# Antibody contacts with an LprI domain protein

The target was a Pseudoalteromonadaceae protein containing a lysozyme inhibitor LprI N-terminal domain. Its site was a helical surface of charged, aromatic and small nonpolar side chains, facing the loops of an antibody Fv.

Target sequence: MIKNNSLTLLCALILLFTENALSMDDCILDDKATTNEAKKYIQCLDRNIANLKRTQKTWINKLNLDLEKIQEDTGNTQLLPIFTRSLTSHTRFLEDSCRWRYLQKMPNATQAAIVYKRCEILLLDQYIATLKQPL

Starting Fv: VH: QVQLVQSGAEVKKPGSSVKVSCKASGGEFFLYVFHWVRQAPGQGLEWMGEINVLEDTADYNQRFKGRVTITADESTSTAYMELSSLRSEDTAVYYCARPGGFDFFRELGIWGQGTLVTVSS VL: DIVMTQTPLSLSVTPGQPASISCRSSQSLDPYYRPGNLHWYLQKPGQSPQLLIYEASKRASGVPDRFSGSGSGTDFTLKISRVEAEDVGVYYCMQHLDGTITFGQGTKLEIK

Modelled complex:
Amino acid sequence: MIKNNSLTLLCALILLFTENALSMDDCILDDKATTNEAKKYIQCLDRNIANLKRTQKTWINKLNLDLEKIQEDTGNTQLLPIFTRSLTSHTRFLEDSCRWRYLQKMPNATQAAIVYKRCEILLLDQYIATLKQPL
Amino acid sequence: QVQLVQSGAEVKKPGSSVKVSCKASGGEFFLYVFHWVRQAPGQGLEWMGEINVLEDTADYNQRFKGRVTITADESTSTAYMELSSLRSEDTAVYYCARPGGFDFFRELGIWGQGTLVTVSS
Amino acid sequence: DIVMTQTPLSLSVTPGQPASISCRSSQSLDPYYRPGNLHWYLQKPGQSPQLLIYEASKRASGVPDRFSGSGSGTDFTLKISRVEAEDVGVYYCMQHLDGTITFGQGTKLEIK
């Protein structure tokens, strides 16, 4: 008997990641980029970061309201504090994970900034995916 | 190695304008947001505004009510702050500053030496 | 505007003794629970401000380990475990939340 649920679940996960990628600009930098091309690439990365942060804020606000209601209804007073801790932990993880990559590229400040911003996009996108999981 | 060197002290009359420069050396000028902070004699620090060099966009402390203009010239790696309609209470040391080495975007890790502007009648 | 309130405004400390400076904000500095929106500066006599502590608790490069920062939300503290003569100056806390910057009033530290 074939396990149809495993194949369907894999396809759904792939679609979720492709939908997130399609909602952001494709930022392209040639290996031989000029200073002006690097600036435009960084501006593109910054637009994607701004969009991801706006999406993250929306989902955090929604979850705060939903979890507050559940906490009131069930009396589980640890629910919001542990959710809050997860937000802080992710922020620290993102910053530390991207900052060592930044340092690894210095003294090339332009490349260091690029690597940081690409790292930030990846980790924001991953965190948003966790926030979207059904309660 | 990263330095912010500001223009020299100025003496101004009330009602005039002053433009202070801040030349950055070491690093890529366009990567940073540059800030202006002033300090009146015996007083604390007051944030005046900032410029994002890459976006060429400035944001200002509303307390200055349109008297401040912050600009940047990428070809000379220099940020400028112009304060118009000067009053005696604008006598202060004016600092430029930018984020430090880890690209920590929001702390002011690198400061210019300051520029004294004296406004006297 | 977010108001930053420092206490005390003045300290006189015997060398080798500890010092503690408090900074309170008029609203939480932890949107999305990020306690890294507060920074501490020292302005030594006749000098520009210099960064001491960034993101509430992290020492800037070259800052001795006798300096430490702590706190979150609205309440933050700078501690000096053993005050030395070179620590004289004015200490400022600074918030940088959502594109605005506000400094505390400053705390003047003197040696007895």

All structures were predicted, and the binding outcomes rest on computed assessments of their interfaces rather than on measurement. Residues are numbered sequentially along each chain, not by an antibody scheme. Each variant was made from and compared with the reference, the best design up to that point, and its edits were carried forward only where stated.

## CDR-H3 and the surrounding loops

The first variant carried heavy-chain Phe104→Glu, at a CDR-H3 position with no persistent target contact. The result was a large predicted loss, and the complex could not be modelled with confidence. The starting contacts do not explain this, although a charge may be poorly tolerated in place of a hydrophobic ring in this loop.

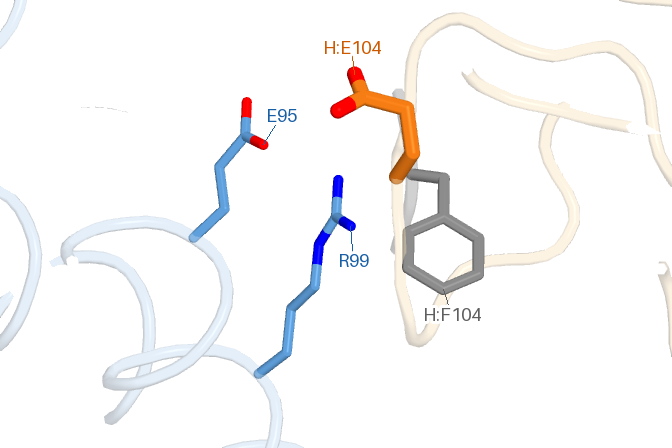
Heavy-chain Phe104→Glu is overlaid on the reference pose, with the old side chain gray, the new one orange, and target Glu95 and Arg99 blue. The close-ups each come from a single predicted structure, whose polar contacts are dashed; the discussion ignores those that don't recur across predictions.

Heavy-chain Gly101→Leu replaced a residue that only grazed target Tyr102. This variant was predicted to bind better and became the reference. The Leu101 backbone formed a hydrogen bond to Tyr102, while heavy-chain Phe102 and Phe104 gained packing against target Arg99 and Lys117, respectively. Since these contacts did not involve the leucine side chain, the edit probably acted through the shape of the loop.

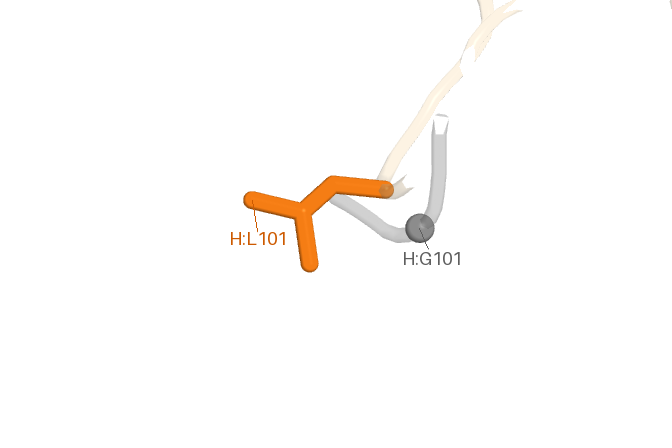
Heavy-chain Gly101→Leu is shown with no target residue near enough to draw.

Heavy-chain Glu55→Thr + Leu101→Ser altered a CDR-H2 carboxylate near the like-charged target Asp46, along with the residue bonded to target Tyr102. The pair was predicted to weaken binding greatly. No reliable pose emerged, so any relief of repulsion could not be separated from the effect of a small, polar residue in CDR-H3.

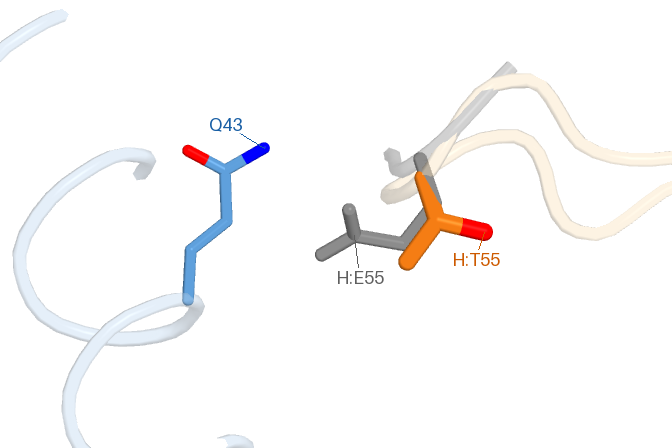
Heavy-chain Glu55→Thr is overlaid on the reference pose beside target Gln43.

The next variant combined heavy-chain Phe30→Tyr + light-chain Tyr33→Gln. Phe30 had rested against target Lys39, and the Tyr33 backbone had hydrogen-bonded to target Thr91. A predicted loss followed. Tyr30 kept the Lys39 contact and added a hydrogen bond to target Thr110, but Gln33 traded the Thr91 bond for packing against target Thr88, and heavy-chain Phe104 left target Lys117. The added bond apparently did not offset the other changes.

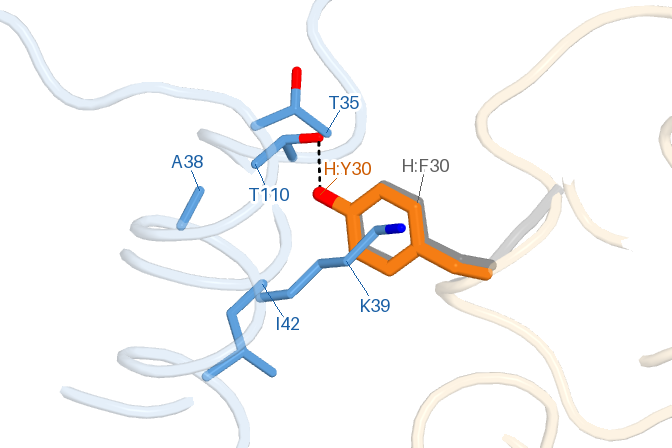
Heavy-chain Phe30→Tyr is shown among target Thr35, Ala38, Lys39, Ile42 and Thr110.

Heavy-chain Leu31→Tyr + Leu54→Trp enlarged two interface side chains. Leu31 had lain against target Ala109, and Leu54 against target Lys39, Ile42 and Gln43, with a backbone hydrogen bond to Gln43. The variant was predicted to bind far more weakly and could not be placed confidently. Crowding by either aromatic ring is a plausible cause.

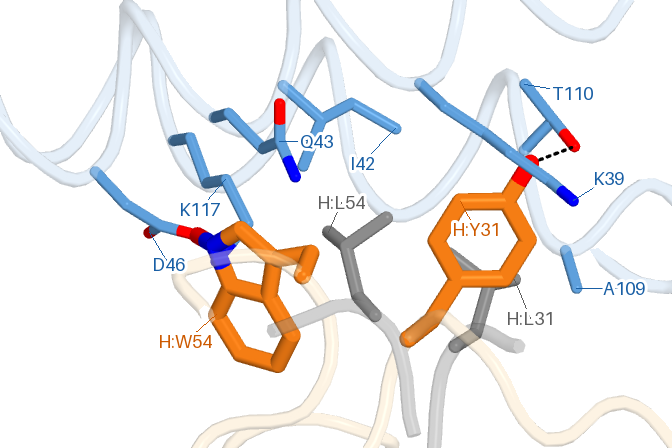
Heavy-chain Leu31→Tyr + Leu54→Trp is shown with target residues including Lys39, Ile42, Gln43 and Ala109.

In heavy-chain Tyr32→Trp + Leu101→Val, the outgoing tyrosine had brushed target Ala109 and the leucine backbone had bonded to target Tyr102. This combination was predicted to bind worse. Trp32 only skimmed Tyr102, while Val101 retained the backbone bond and met target Met106. However, heavy-chain Phe102 and Phe104 lost their packing against target Arg99 and Lys117, suggesting that the bond alone did not keep CDR-H3 well seated.

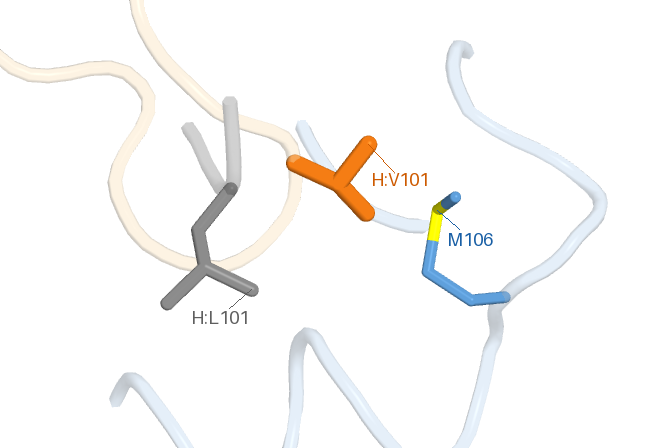
Heavy-chain Leu101→Val is shown beside target Met106.

Heavy-chain Glu28→Asp + Phe104→Ile changed a residue at the fringe of target Ala109 and Thr110, and a ring that now lay against target Tyr102, Tyr116 and Lys117. Predicted binding was essentially unchanged, and the reference stood. Ile104 kept only the Tyr116 packing, and heavy-chain Phe102 left target Arg99. Meanwhile, Asp28 packed against Ala109 and hydrogen-bonded to Thr110, and light-chain Pro35 reached target Arg92. These opposing changes may have cancelled.

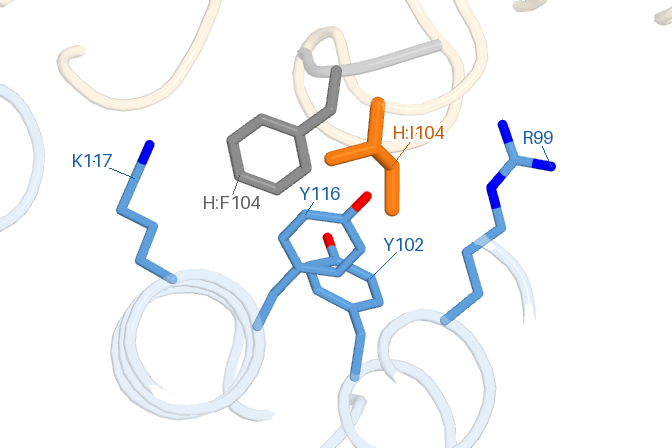
Heavy-chain Phe104→Ile is shown with target Arg99, Tyr102, Tyr116 and Lys117.

Heavy-chain Phe30→Tyr + Phe104→Leu altered the ring against target Lys39 and the one against target Tyr102, Tyr116 and Lys117. Together the edits were predicted to weaken binding. Tyr30 again bonded to target Thr110, while Leu104 retained Tyr116 and made a backbone hydrogen bond to target Arg99. Heavy-chain Leu101 exchanged its Tyr102 bond for packing, and heavy-chain Phe102 lost target Arg99 and Leu103. Reduced aromatic packing may have been responsible, though neither edit was tested alone.

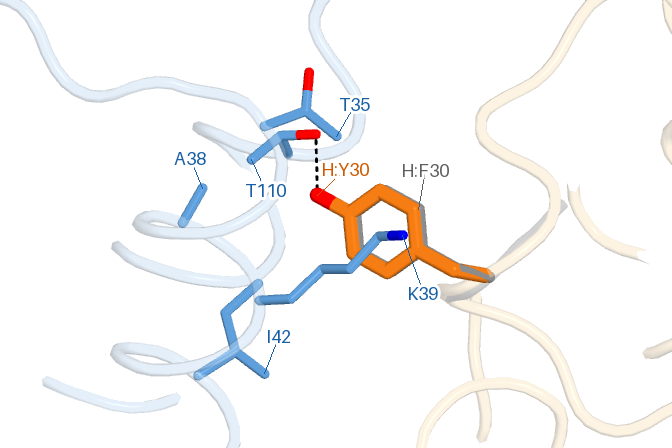
Heavy-chain Phe30→Tyr is drawn with target Thr35, Ala38, Lys39, Ile42 and Thr110.

## The CDR-L1 side of the interface

Light-chain Tyr33→Ser shortened the residue whose backbone bonded to target Thr91. The edit gave a predicted loss. Ser33 made only glancing contact with Thr91, and heavy-chain Phe102 lost its packing against target Arg99. A small, neutral side chain seemingly offered nothing to replace those interactions.

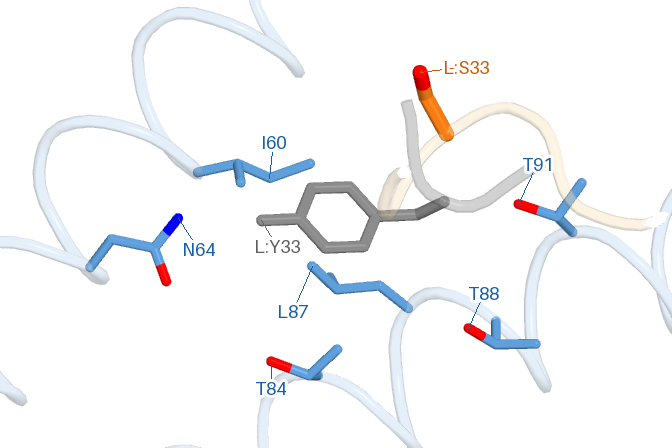
Light-chain Tyr33→Ser is shown with target Ile60, Asn64, Thr84, Leu87, Thr88 and Thr91.

Light-chain Pro31→Ser + Tyr33→Glu changed the same Thr91-bonded tyrosine and a proline with no consistent target contact. The pair was predicted to strengthen binding, and both edits entered the reference. Ser31 also lacked a lasting contact, while Glu33 lightly touched target Lys57 and Thr91. Light-chain Pro35 gained packing against target Arg92, although heavy-chain Phe104 lost target Lys117. Attraction between Glu33 and Lys57 may have helped even without a salt bridge, as may the backbone freedom gained by removing a proline.

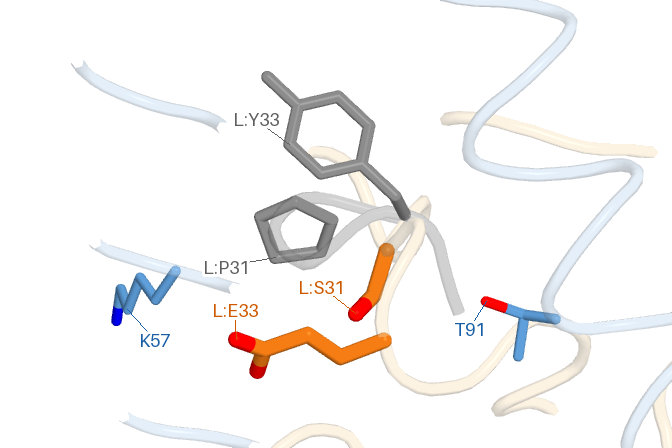
Light-chain Pro31→Ser + Tyr33→Glu is shown near target Lys57 and Thr91, with the earlier binder overlaid on the new pose.

## CDR-H2 and the aromatic residues of CDR-H3

Heavy-chain Glu55→Tyr + Leu101→Gly removed the carboxylate near target Asp46 and restored glycine where leucine by now only grazed target Tyr102. Predicted to bind more tightly, this variant became the reference. Tyr55 packed against target Gln43 and Asp46 and hydrogen-bonded to the latter. Heavy-chain Phe102 moved from target Arg99 and Leu103 to Ala113, Tyr116 and Lys117, while heavy-chain Leu54 lost target Ile42. Replacing charge repulsion with a hydrogen bond is a likely contributor, but the rearranged CDR-H3 may share the credit.

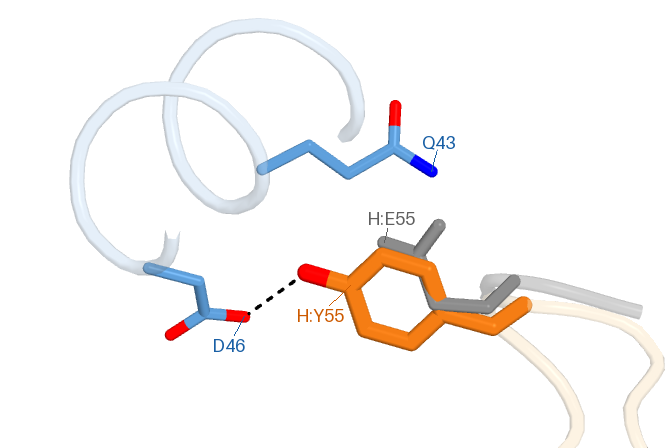
Heavy-chain Glu55→Tyr is shown with target Gln43 and Asp46.

Heavy-chain Phe105→Tyr added a hydroxyl to a ring lying against target Arg99 and Tyr102. It made no appreciable difference to predicted binding and was not retained. Tyr105 kept the Arg99 packing but not that with Tyr102, and gained no hydrogen bond to the target, suggesting that either ring could serve.

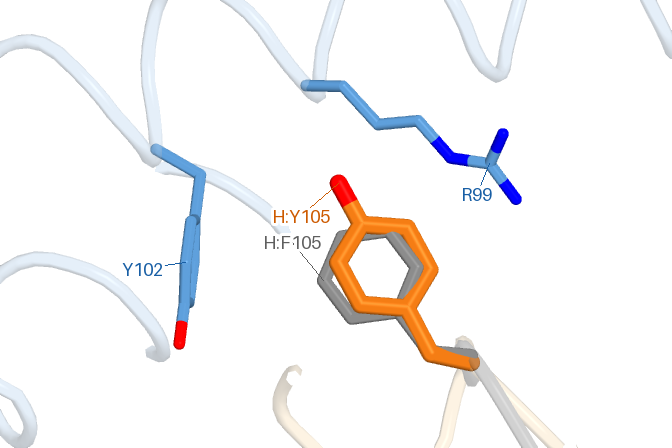
Heavy-chain Phe105→Tyr is shown with target Arg99 and Tyr102.

Heavy-chain Phe102→Ser + Phe104→Tyr changed rings that both contacted target Tyr102 and Tyr116. Phe102 had also covered target Ala113 and Lys117, and Phe104 target Arg99. The variant was predicted to bind much worse, with no dependable model of the complex. Serine could hardly replace the broad nonpolar surface of Phe102, although the added hydroxyl on Tyr104 may also have interfered.

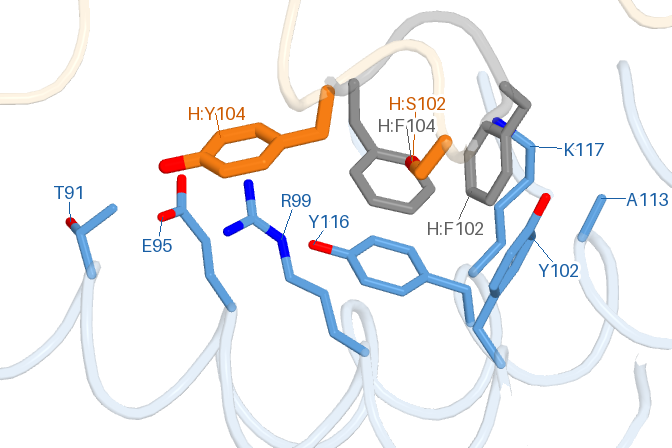
Heavy-chain Phe102→Ser + Phe104→Tyr is overlaid on the reference pose with target residues including Arg99, Tyr102, Ala113, Tyr116 and Lys117.

## Contacts across both chains

Light-chain Glu33→Ile put a hydrophobic residue in place of the acid at the edge of target Lys57 and Thr91. Binding was predicted to weaken. Ile33 still brushed Thr91 but no longer reached Lys57. Because this edit came alone, it supports a contribution from glutamate, plausibly through its charge.

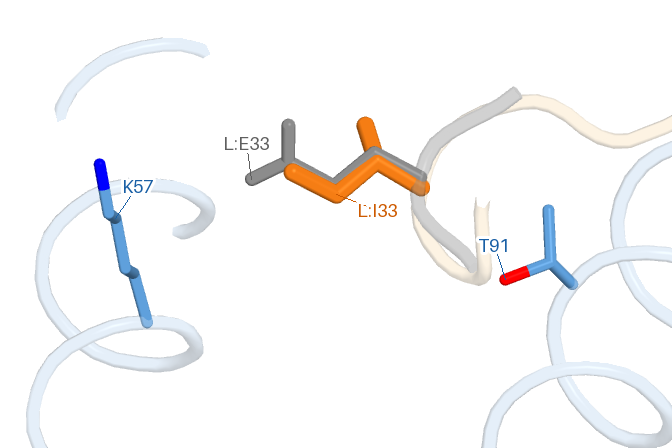
Light-chain Glu33→Ile is shown with target Lys57 and Thr91.

Heavy-chain Leu54→Asp + Tyr55→Gln replaced the leucine against target Lys39 and Gln43 and the tyrosine against target Gln43 and Asp46. The predicted loss was large, and the binding pose was uncertain. The edits probably removed useful packing surface, and Asp54 may have returned a negative charge to the neighbourhood of Asp46.

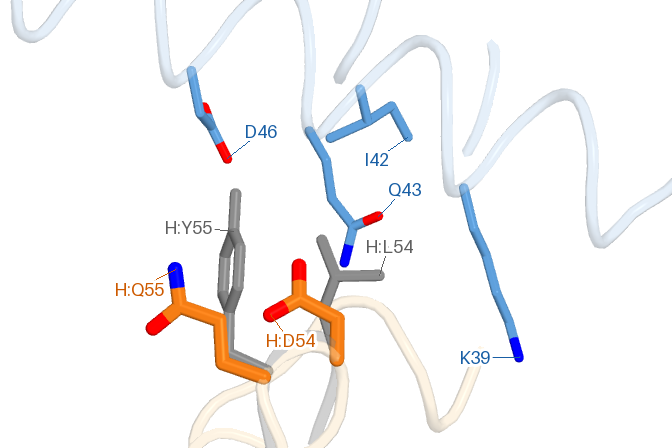
Heavy-chain Leu54→Asp + Tyr55→Gln is overlaid on the reference pose with target Lys39, Ile42, Gln43 and Asp46.

Heavy-chain Leu31→Tyr + Phe102→Met altered the contact with target Ala109 and the ring spanning target Tyr102, Ala113, Tyr116 and Lys117. This variant was predicted to bind far more weakly. The pose shifted, neither new residue held a stable target contact, and light-chain Pro35 left target Arg92. Excess bulk near Ala109, loss of the flat CDR-H3 ring, or both could account for the displacement.

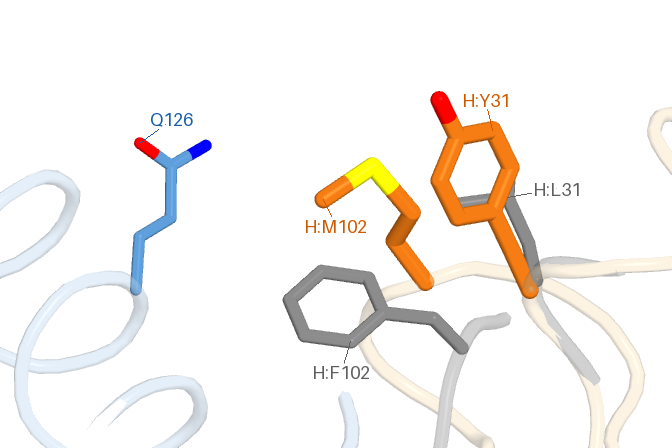
Heavy-chain Leu31→Tyr + Phe102→Met is shown with target Gln126, with the earlier binder overlaid on the new pose.

## The interface as a whole

The best design carried heavy-chain Glu55→Tyr + light-chain Pro31→Ser + light-chain Tyr33→Glu, with heavy-chain position 101 back at its original glycine. It was predicted to bind far better than the starting Fv, and its interface was modelled with confidence.

Final Fv: VH: QVQLVQSGAEVKKPGSSVKVSCKASGGEFFLYVFHWVRQAPGQGLEWMGEINVLYDTADYNQRFKGRVTITADESTSTAYMELSSLRSEDTAVYYCARPGGFDFFRELGIWGQGTLVTVSS VL: DIVMTQTPLSLSVTPGQPASISCRSSQSLDSYERPGNLHWYLQKPGQSPQLLIYEASKRASGVPDRFSGSGSGTDFTLKISRVEAEDVGVYYCMQHLDGTITFGQGTKLEIK

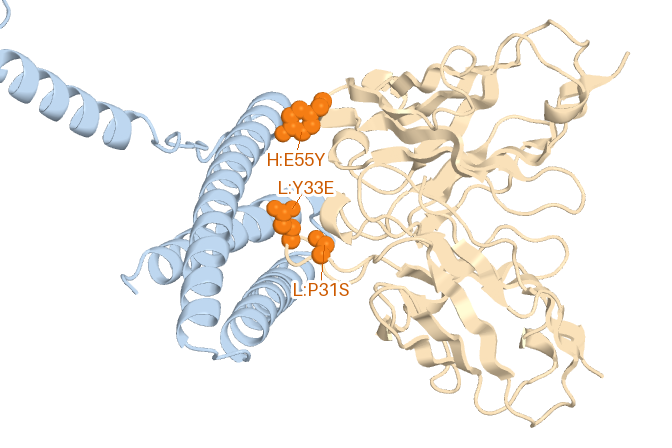
The final complex is shown with the target pale blue, the binder pale orange and the side chains that differ from the start as orange spheres.

The predictions favor an aromatic CDR-H3, with heavy-chain Phe102, Phe104 and Phe105 covering target Tyr102, Ala113 and Tyr116 and the long side chains of Arg99 and Lys117. Tyrosine was tolerated at heavy-chain position 105, as was isoleucine at 104 in one paired variant. Beside this patch, they favor heavy-chain Phe30 against target Thr35 and Lys39, medium-sized hydrophobic residues at heavy-chain positions 31 and 54, and heavy-chain Tyr55 as a neutral hydrogen-bonding partner for target Asp46.

On the light-chain side, the predictions favor an acidic residue at position 33 near target Lys57. In the final model, light-chain Tyr32 lay against target Ile60 and Leu87, and light-chain Pro35 against target Thr88, Thr91 and Arg92. Salt bridges joined heavy-chain Glu74 to target Lys39 and light-chain Glu55 to target Arg99, although neither these residues nor light-chain Tyr32 and Pro35 were varied.

The predictions argue most directly against glutamate at heavy-chain position 104 and serine or isoleucine at light-chain position 33. With less certainty, because the edits came in pairs, they also disfavor bulky rings at heavy-chain positions 31 and 54, smaller polar residues in place of heavy-chain Leu54 and Tyr55, and removal of the heavy-chain Phe102 ring.